Side-chain replacements in a nanobody directed at a NIPSNAP family protein

Target, a NIPSNAP family protein from Chloroflexota: MVIYNMRIYDLKPGKLEEYMSAMREVAVPLRREYGVPLAGWFYTEIGSINRIYHIWAYKDLEHYEQKKEEVYTDPRWVNEYIPRVLPLIESQYDQMVKSADFWNGFSEDTAFESD

Starting nanobody, numbered sequentially along the chain: QWQLVESGGGLVQAGGSLRLSCTASGFSKKIYLTGWYRQTAGNEREWVAFIFYTGTTQYADSVKGRFTISRDNAKNTVYLQMNSLKPEDTAVYYCATSDPDTPLQLSWGQGTPVTVSS

Predicted structure:
Amino acid sequence: MVIYNMRIYDLKPGKLEEYMSAMREVAVPLRREYGVPLAGWFYTEIGSINRIYHIWAYKDLEHYEQKKEEVYTDPRWVNEYIPRVLPLIESQYDQMVKSADFWNGFSEDTAFESD
Amino acid sequence: QWQLVESGGGLVQAGGSLRLSCTASGFSKKIYLTGWYRQTAGNEREWVAFIFYTGTTQYADSVKGRFTISRDNAKNTVYLQMNSLKPEDTAVYYCATSDPDTPLQLSWGQGTPVTVSS
């Protein structure tokens, strides 16, 4: 019963590439190490410019809370990621969502293996 | 939402010290981090120091060894001890805090000015 954390950030003007660089170098590899797969990562091409959408998969809410604690206290997150990205963010929203039955999604058996 | 009140700013000579305080109200709100930023006229706010709910601290390179961030949980207060102050440290200092669900969404205090004279 896979659940998804959908995060929506408004970035300060002109900060998209700097934010993606931090995500590519720190947040994505770190979550992969903890077995938290990336389900989608998008940014606005037309419309609300400087907005990003990123979605992470979890086995259930308990897994989400556990991995949130592990990631958010990891030294690479605390020492490198947070100081690097906090200056780039205007606002942040998040929600837990489920996938529609016509989307192939992630399975519990293999999607959450650590690297 | 937290209500954040900074205090402790003022005028000090170079080489001197100040201690800033940030008191939060809002007991039902979990905190992920509390931090200090500073801003000079015409510039963006820049990061100074963070203290995470775990007690881990972080400092910008420009203040390492001179500034110390600490927390008194009984008073819901975070302190920034600023030693060996330089004229370059002159700025308005802002307290900011976030919660664990949106750790990058900062709530800001009103700021406390610090002037370091040469």
């Amino acid at each position: 019963m896979v659940i998804y954390n959908m995060r929506i950030y408004d970035l300060k003007p002109g900060k998209l590439e700097e934010y993606m660089s931090a995500m590519r170098e720190v947040a994505v590899p770190l979550r992969r190490e903890y077995g938290v797969p990336l389900a989608g990562w998008f940014y606005t091409e037309i419309g609300s410019i400087n907005r990003i959408y990123h979605i992470w998969a979890y086995k259930d809410l308990e897994h989400y809370e556990q991995k949130k604690e592990e990631v958010y206290t990891d030294p690479r997150w605390v020492n490198e990621y947070i100081p690097r990205v906090l200056p780039l963010i205007e606002s942040q929203y998040d929600q837990m969502v489920k996938s529609a039955d016509f989307w192939n999604g992630f399975s519990e058996d293999t999607a959450f293996e650590s690297d | 939402q937290w209500q954040l009140v900074e205090s402790g700013g003022g005028l000090v000579q170079a080489g001197g010290s100040l201690r800033l305080s940030c008191t939060a109200s809002g007991f039902s709100k979990k905190i992920y981090l509390t931090g200090w930023y500073r801003q000079t006229a015409g510039n963006e706010r820049e990061w100074v120091a963070f203290i995470f709910y775990t007690g881990t601290t972080q400092y910008a390179d420009s203040v390492k060894g001179r500034f110390t961030i600490s927390r008194d949980n009984a008073k819901n207060t975070v302190y920034l001890q600023m030693n060996s102050l330089k004229p370059e440290d002159t700025a308005v200092y802002y307290c900011a805090t976030s919660d664990p669900d949106t750790p990058l969404q900062l709530s800001w205090g009103q700021g406390t000015p610090v002037t370091v004279s040469s």

All structures were computed, and every effect on binding is a prediction drawn from them rather than a measurement.

(1) Pro103Leu replaced a CDR3 proline that rested against target Tyr72. Its predicted effect was to weaken binding relative to the starting design, which remained the running best. No reliable binding mode emerged, perhaps because the rigid proline ring had helped shape the loop.

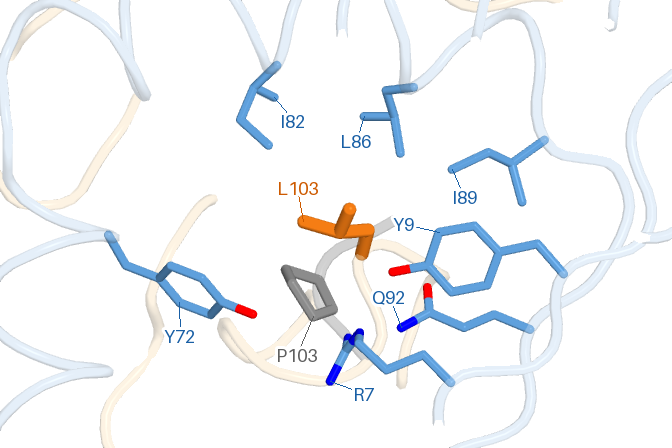
Pro103Leu is shown near target Tyr72 and Ile82, with the old side chain gray, the new one orange and target residues blue. The close-ups each come from a single predicted structure, whose polar contacts are dashed; the text counts only contacts that most of the models share.

(2) Gln105Tyr altered a CDR3 glutamine that touched target Ser91 and hydrogen-bonded to the backbone of target Gln92. Once it was introduced, the modelled interaction weakened. The binder's placement became uncertain; a bulky ring may have been unable to reproduce the amide's bond to this strand.

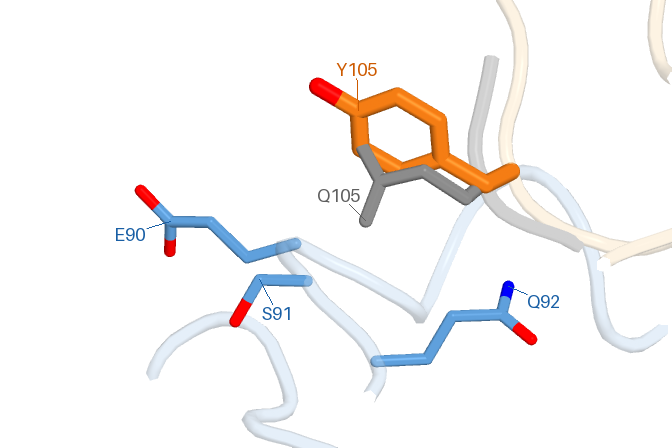
Gln105Tyr is shown beside target Glu90, Ser91 and Gln92.

(3) Gln105Leu exchanged the same strand-binding glutamine for a nonpolar residue of similar size. The variant was predicted to bind much less strongly than the running best. It too lacked a dependable pose, suggesting that hydrogen bonding mattered here beyond size alone.

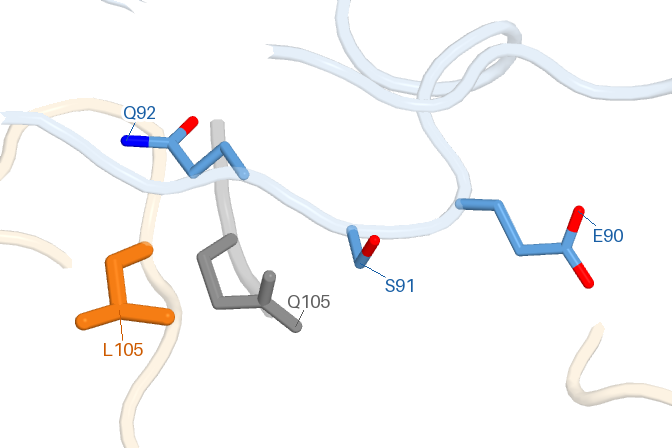
Gln105Leu is shown beside target Glu90, Ser91 and Gln92.

(4) Gln58His/Asp101Tyr/Leu106Phe changed residues that respectively contacted target Val78 and Asn79, formed a salt bridge with target Lys68, and lay against target Leu86. Predicted binding trailed that of the running best. The complex was poorly defined, and no single replacement could be blamed.

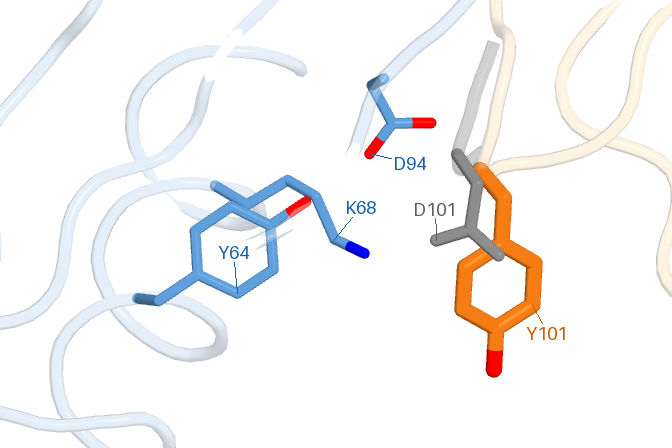
Asp101Tyr is overlaid on the earlier design's pose, near target Tyr64, Lys68 and Asp94.

(5) Tyr32Phe/Asp101Gln altered the CDR1 tyrosine that touched target Tyr72 and hydrogen-bonded to its backbone, along with the aspartate paired with target Lys68. Computed affinity diminished versus the running best. The new contacts were unresolved, but removing the hydroxyl, the charge or both could have been responsible.

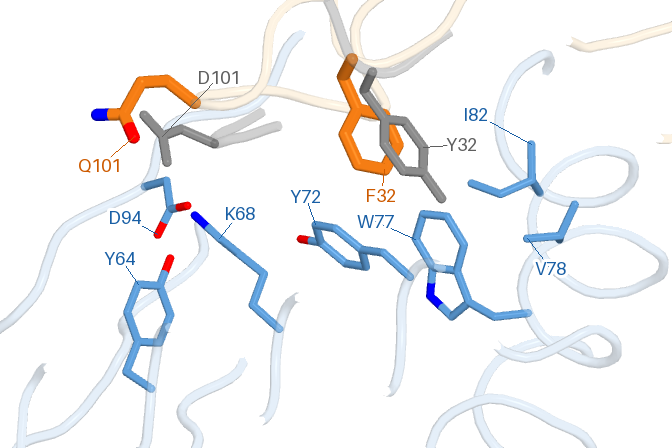
Tyr32Phe/Asp101Gln is shown with target Tyr72, Lys68 and their neighbours.

(6) Leu33Met/Leu104Phe replaced two leucines. In CDR1, Leu33 only grazed target Ile82 and Leu86; in CDR3, Leu104 sat among target Tyr9, Val85, Leu86 and Ile89, its backbone bonded to target Gln92. The pair was predicted to enhance affinity and was carried forward. Met33 settled against both its neighbours, while Phe104 kept the leucine's contacts and added packing with target Trp77, Tyr81, Ile82 and Gln92. Better filling of this hydrophobic pocket probably helped, although neither replacement was tested alone.

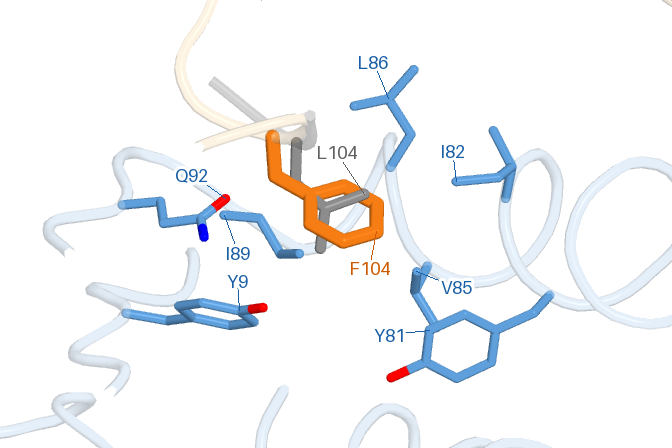
Leu104Phe is shown among target Tyr9, Tyr81, Ile82, Val85, Leu86 and Ile89.

(7) Tyr32Ile/Gln105His replaced the side chains bonded to the target backbone at Tyr72 and Gln92. Its predicted effect was to weaken binding greatly against the new running best. No trustworthy arrangement was found, plausibly because isoleucine has no polar group and histidine presents its own differently from glutamine.

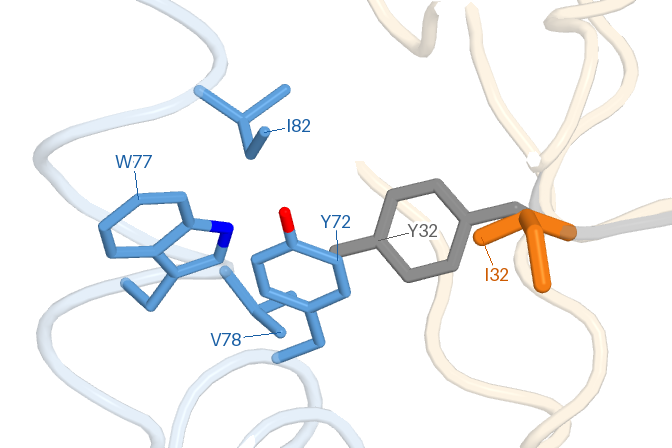
Tyr32Ile is overlaid on the earlier design's pose, near target Tyr72, Trp77 and Ile82.

(8) Gln58Gly/Thr102Ile changed a CDR2 glutamine hydrogen-bonded to target Asn79 and a CDR3 threonine touching target Gln92 and Asp94. With these introduced, the modelled interaction weakened. Gly58 merely brushed the target, Ile102 retained only target Gln92, and binder Tyr53 lost its hold on target Glu69 and Thr73. These losses apparently outweighed new packing by binder Thr54 and Leu106.

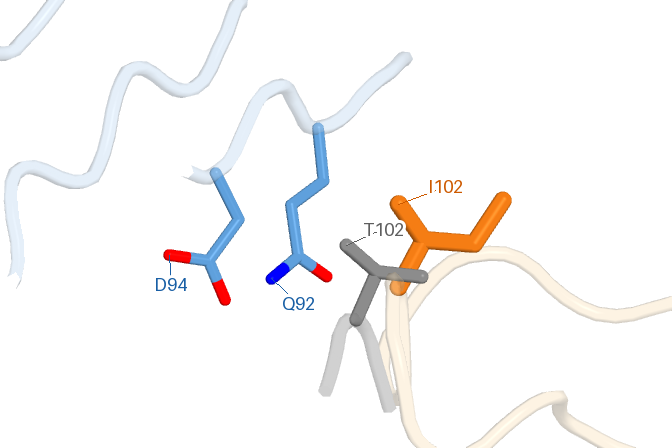
Thr102Ile is shown beside target Gln92 and Asp94.

(9) Gln58Gly/Gln105Gly removed the side chains bonded to target Asn79 and Gln92. The variant was expected to bind far less strongly than the running best. It could not be placed reliably, possibly reflecting both missing hydrogen bonds and a more flexible backbone.

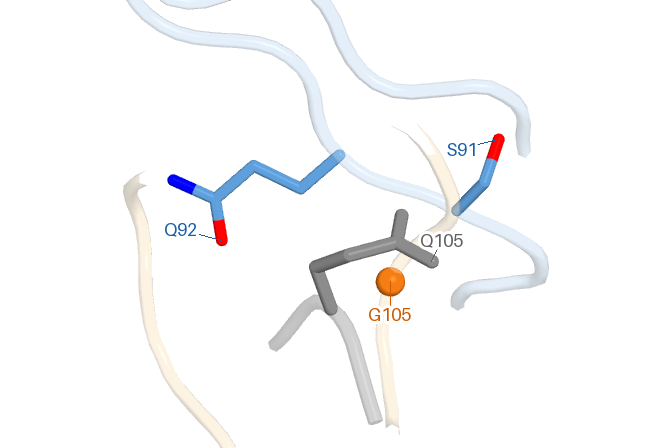
Gln105Gly is overlaid on the earlier design's pose, beside target Ser91 and Gln92.

(10) Gln58Gly alone removed the glutamine facing target Asn79. Computed binding fell behind that of the running best. Gly58 made no lasting contact, and binder Asp101 lost hydrogen bonds to target Arg7 and Tyr64. The glutamine thus appeared useful, while the larger drop in variant 9 pointed to an additional cost from Gln105Gly.

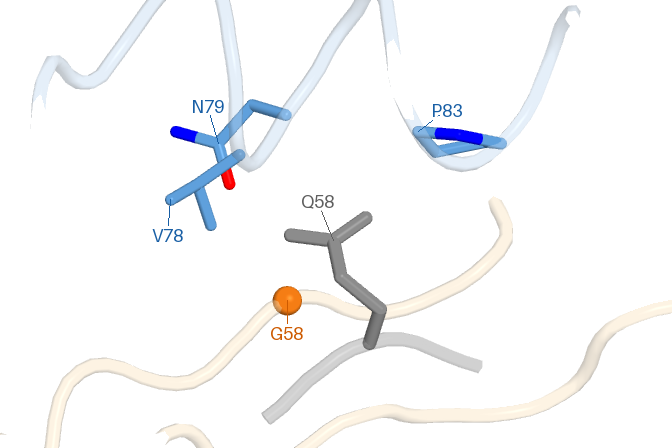
Gln58Gly is shown near target Val78, Asn79 and Pro83.

(11) Phe52Ile replaced a CDR2 ring lying against target Val78 and Ile82. Predicted affinity improved greatly over the running best, and the replacement was kept. Ile52 touched only target Val78. Binder Phe50 gained target Val78 and Pro83, and framework Trp47 reached target Leu86, which binder Met33 and Phe50 released. The smaller side chain may have let neighbouring aromatics seat better on the helical surface.

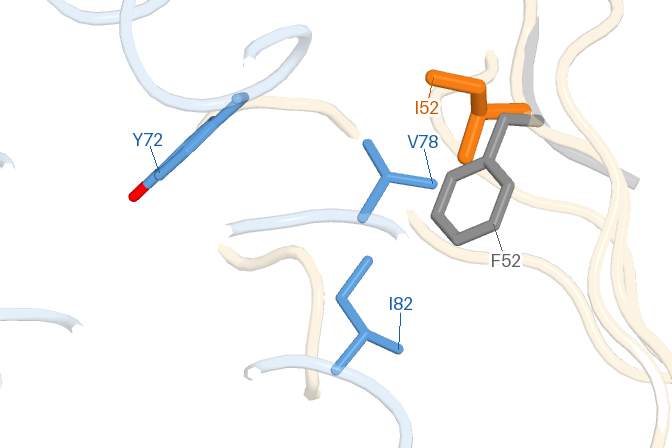
Phe52Ile is shown with target Tyr72, Val78 and Ile82.

(12) Tyr32Trp/Gln105Tyr/Leu106Met changed the hydrogen-bond partners of target Tyr72 and Gln92, plus a leucine that no longer made persistent contact. It was predicted to reduce affinity sharply compared with the running best. No clear binding mode remained, and the larger rings may have disrupted both bonds.

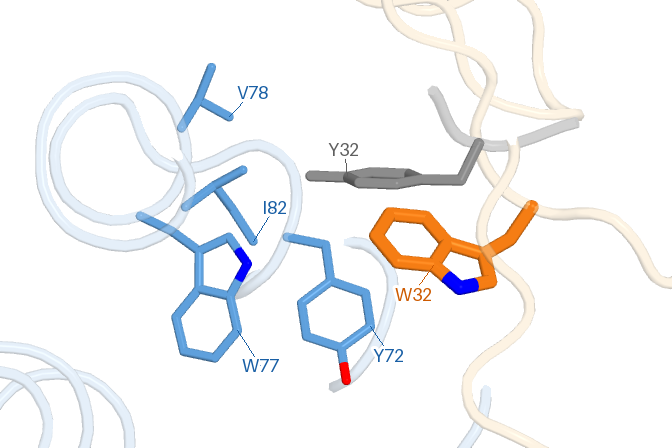
Tyr32Trp is shown near target Tyr72, Trp77, Val78 and Ile82.

(13) Asp101Arg/Thr102Ser/Gln105Thr altered CDR3, where Asp101 paired with target Lys68 but lay near acidic target Glu65 and Asp94, and the other two residues lined the target strand from Ser91 to Asp94. The predicted effect was to weaken binding greatly. Arg101 formed a salt bridge and Ser102 a hydrogen bond with target Asp94, and Thr105 still bonded to the target Gln92 backbone. These evidently did not offset lost contacts with target Tyr64, Lys68, Ser91 and Tyr93.

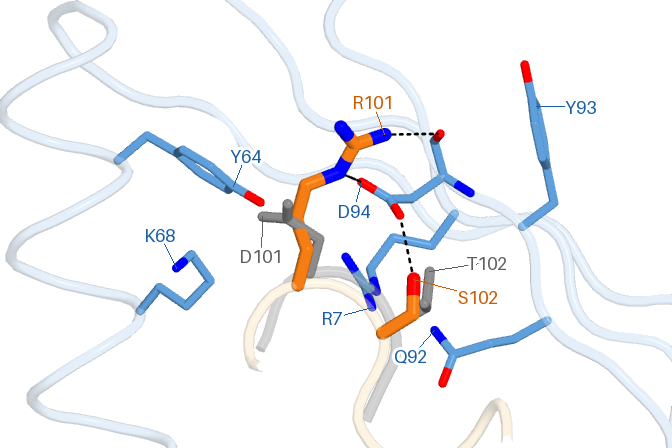
Asp101Arg/Thr102Ser is shown with target Arg7, Tyr64, Lys68, Gln92 and Asp94.

(14) Tyr53Trp/Pro100Ala replaced a CDR2 tyrosine that hydrogen-bonded to target Glu69 and touched target Thr73, and a CDR3 proline against target Lys68. Once both were introduced, the computed interaction weakened. Trp53 contacted both of the tyrosine's partners without the hydrogen bond, and Ala100 still met target Lys68. The missing bond or a looser loop might explain the decline.

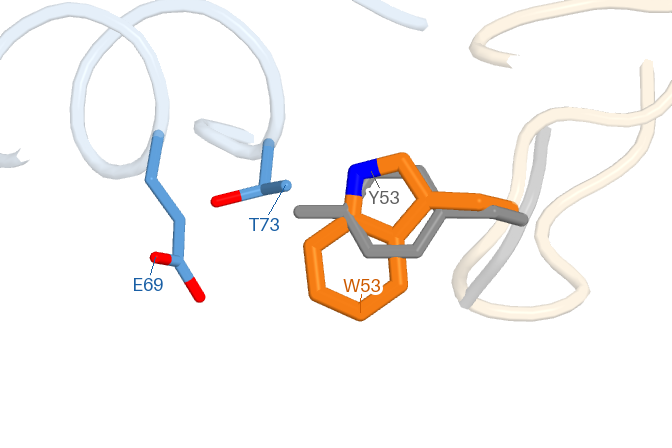
Tyr53Trp is shown beside target Glu69 and Thr73.

(15) Phe104His/Leu106Phe changed the ring in the target's hydrophobic pocket and the nearby disengaged leucine. The variant was predicted to bind much less strongly than the running best. Its position on the target was uncertain. Polar histidine probably suited the pocket poorly, though Leu106Phe, also present in variant 4, could have contributed.

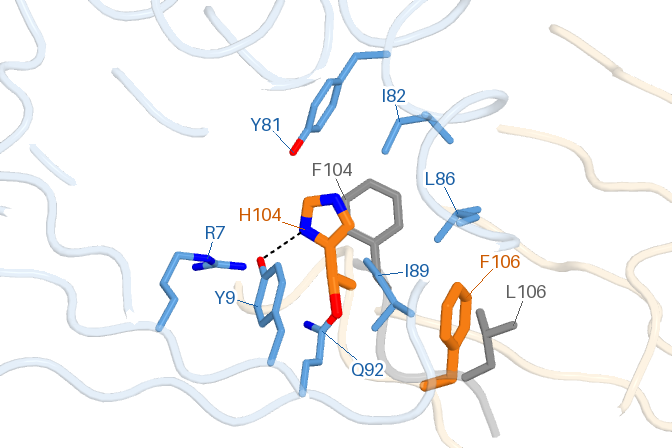
Phe104His/Leu106Phe is shown among target Tyr9, Tyr81, Ile82, Leu86 and Ile89.

(16) Asp101Tyr, now alone, replaced the aspartate bonded to target Arg7, Tyr64 and Lys68. Predicted binding resembled that of the running best, and the replacement was not kept. Tyr101 preserved the backbone bond to target Arg7, lay against target Tyr64, Glu65 and Lys68, and hydrogen-bonded to that glutamate. New packing and relief of charge repulsion may have balanced the lost salt bridge.

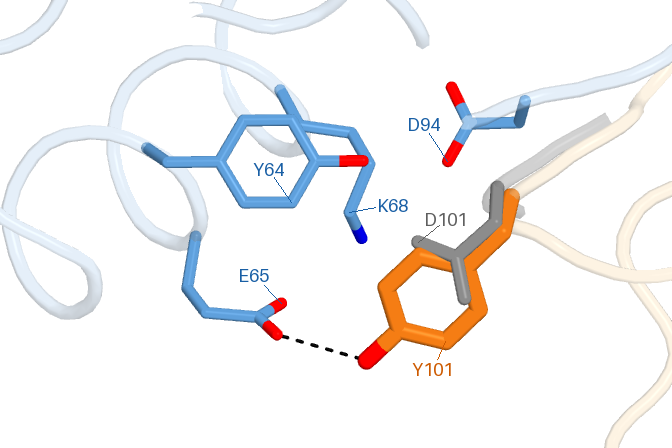
Asp101Tyr is shown with target Tyr64, Glu65, Lys68 and Asp94.

(17) Ser28Thr/Thr56Ala/Pro100Met changed a CDR1 serine without a stable target partner, a CDR2 threonine on target Val78, and the proline on target Lys68. Modelled affinity improved over the running best, and all three were kept. Thr28 remained disengaged and Ala56 scarcely reached target Val78, whereas Met100 spanned target Lys68 and Glu69. Binder Lys30 gained a salt bridge to target Glu69, and Ile52 shifted from target Val78 to Thr73. Closer engagement of this helix was a plausible cause, but credit could not be assigned to one replacement.

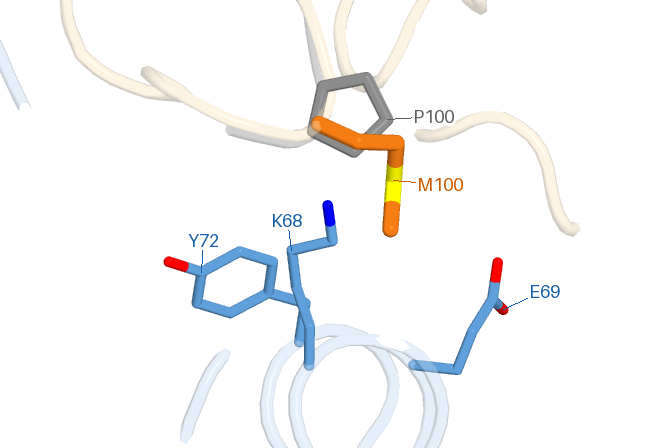
Pro100Met is shown beside target Lys68, Glu69 and Tyr72.

The best design overall was variant 17, which carried Ser28Thr/Leu33Met/Phe52Ile/Thr56Ala/Pro100Met/Leu104Phe and was predicted to bind far better than the start, with a well-defined interface.

Final sequence: QWQLVESGGGLVQAGGSLRLSCTASGFTKKIYMTGWYRQTAGNEREWVAFIIYTGATQYADSVKGRFTISRDNAKNTVYLQMNSLKPEDTAVYYCATSDMDTPFQLSWGQGTPVTVSS

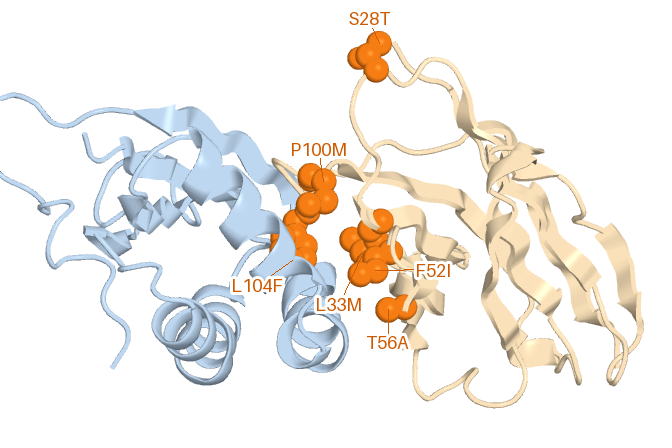
The whole final complex is shown with the target pale blue, the binder pale orange and side chains differing from the start as orange spheres.

The predictions favored a hydrophobic centre bordered by polar contacts. At the centre, binder Phe104 filled the pocket around target Ile82, Val85, Leu86 and Ile89, while binder Met33, Trp47 and Phe50 covered the adjoining helical surface. Binder position 52 did better with a compact aliphatic side chain than with a ring. At the border, the favored designs retained binder Tyr32 and Gln105 for bonds to the target backbone, Tyr53 and Gln58 for bonds to target Glu69 and Asn79, and Thr102 and Pro103 for packing. Binder position 101 accepted aspartate or tyrosine, and position 100 accommodated methionine in combination.

The predictions argued against replacing binder Gln105, since every variant that did so fared worse, and against leucine at binder position 103 or glycine at 58. Removing the Tyr32 hydroxyl or placing a polar ring at 104 also appeared unfavorable, although that evidence came only from combined replacements.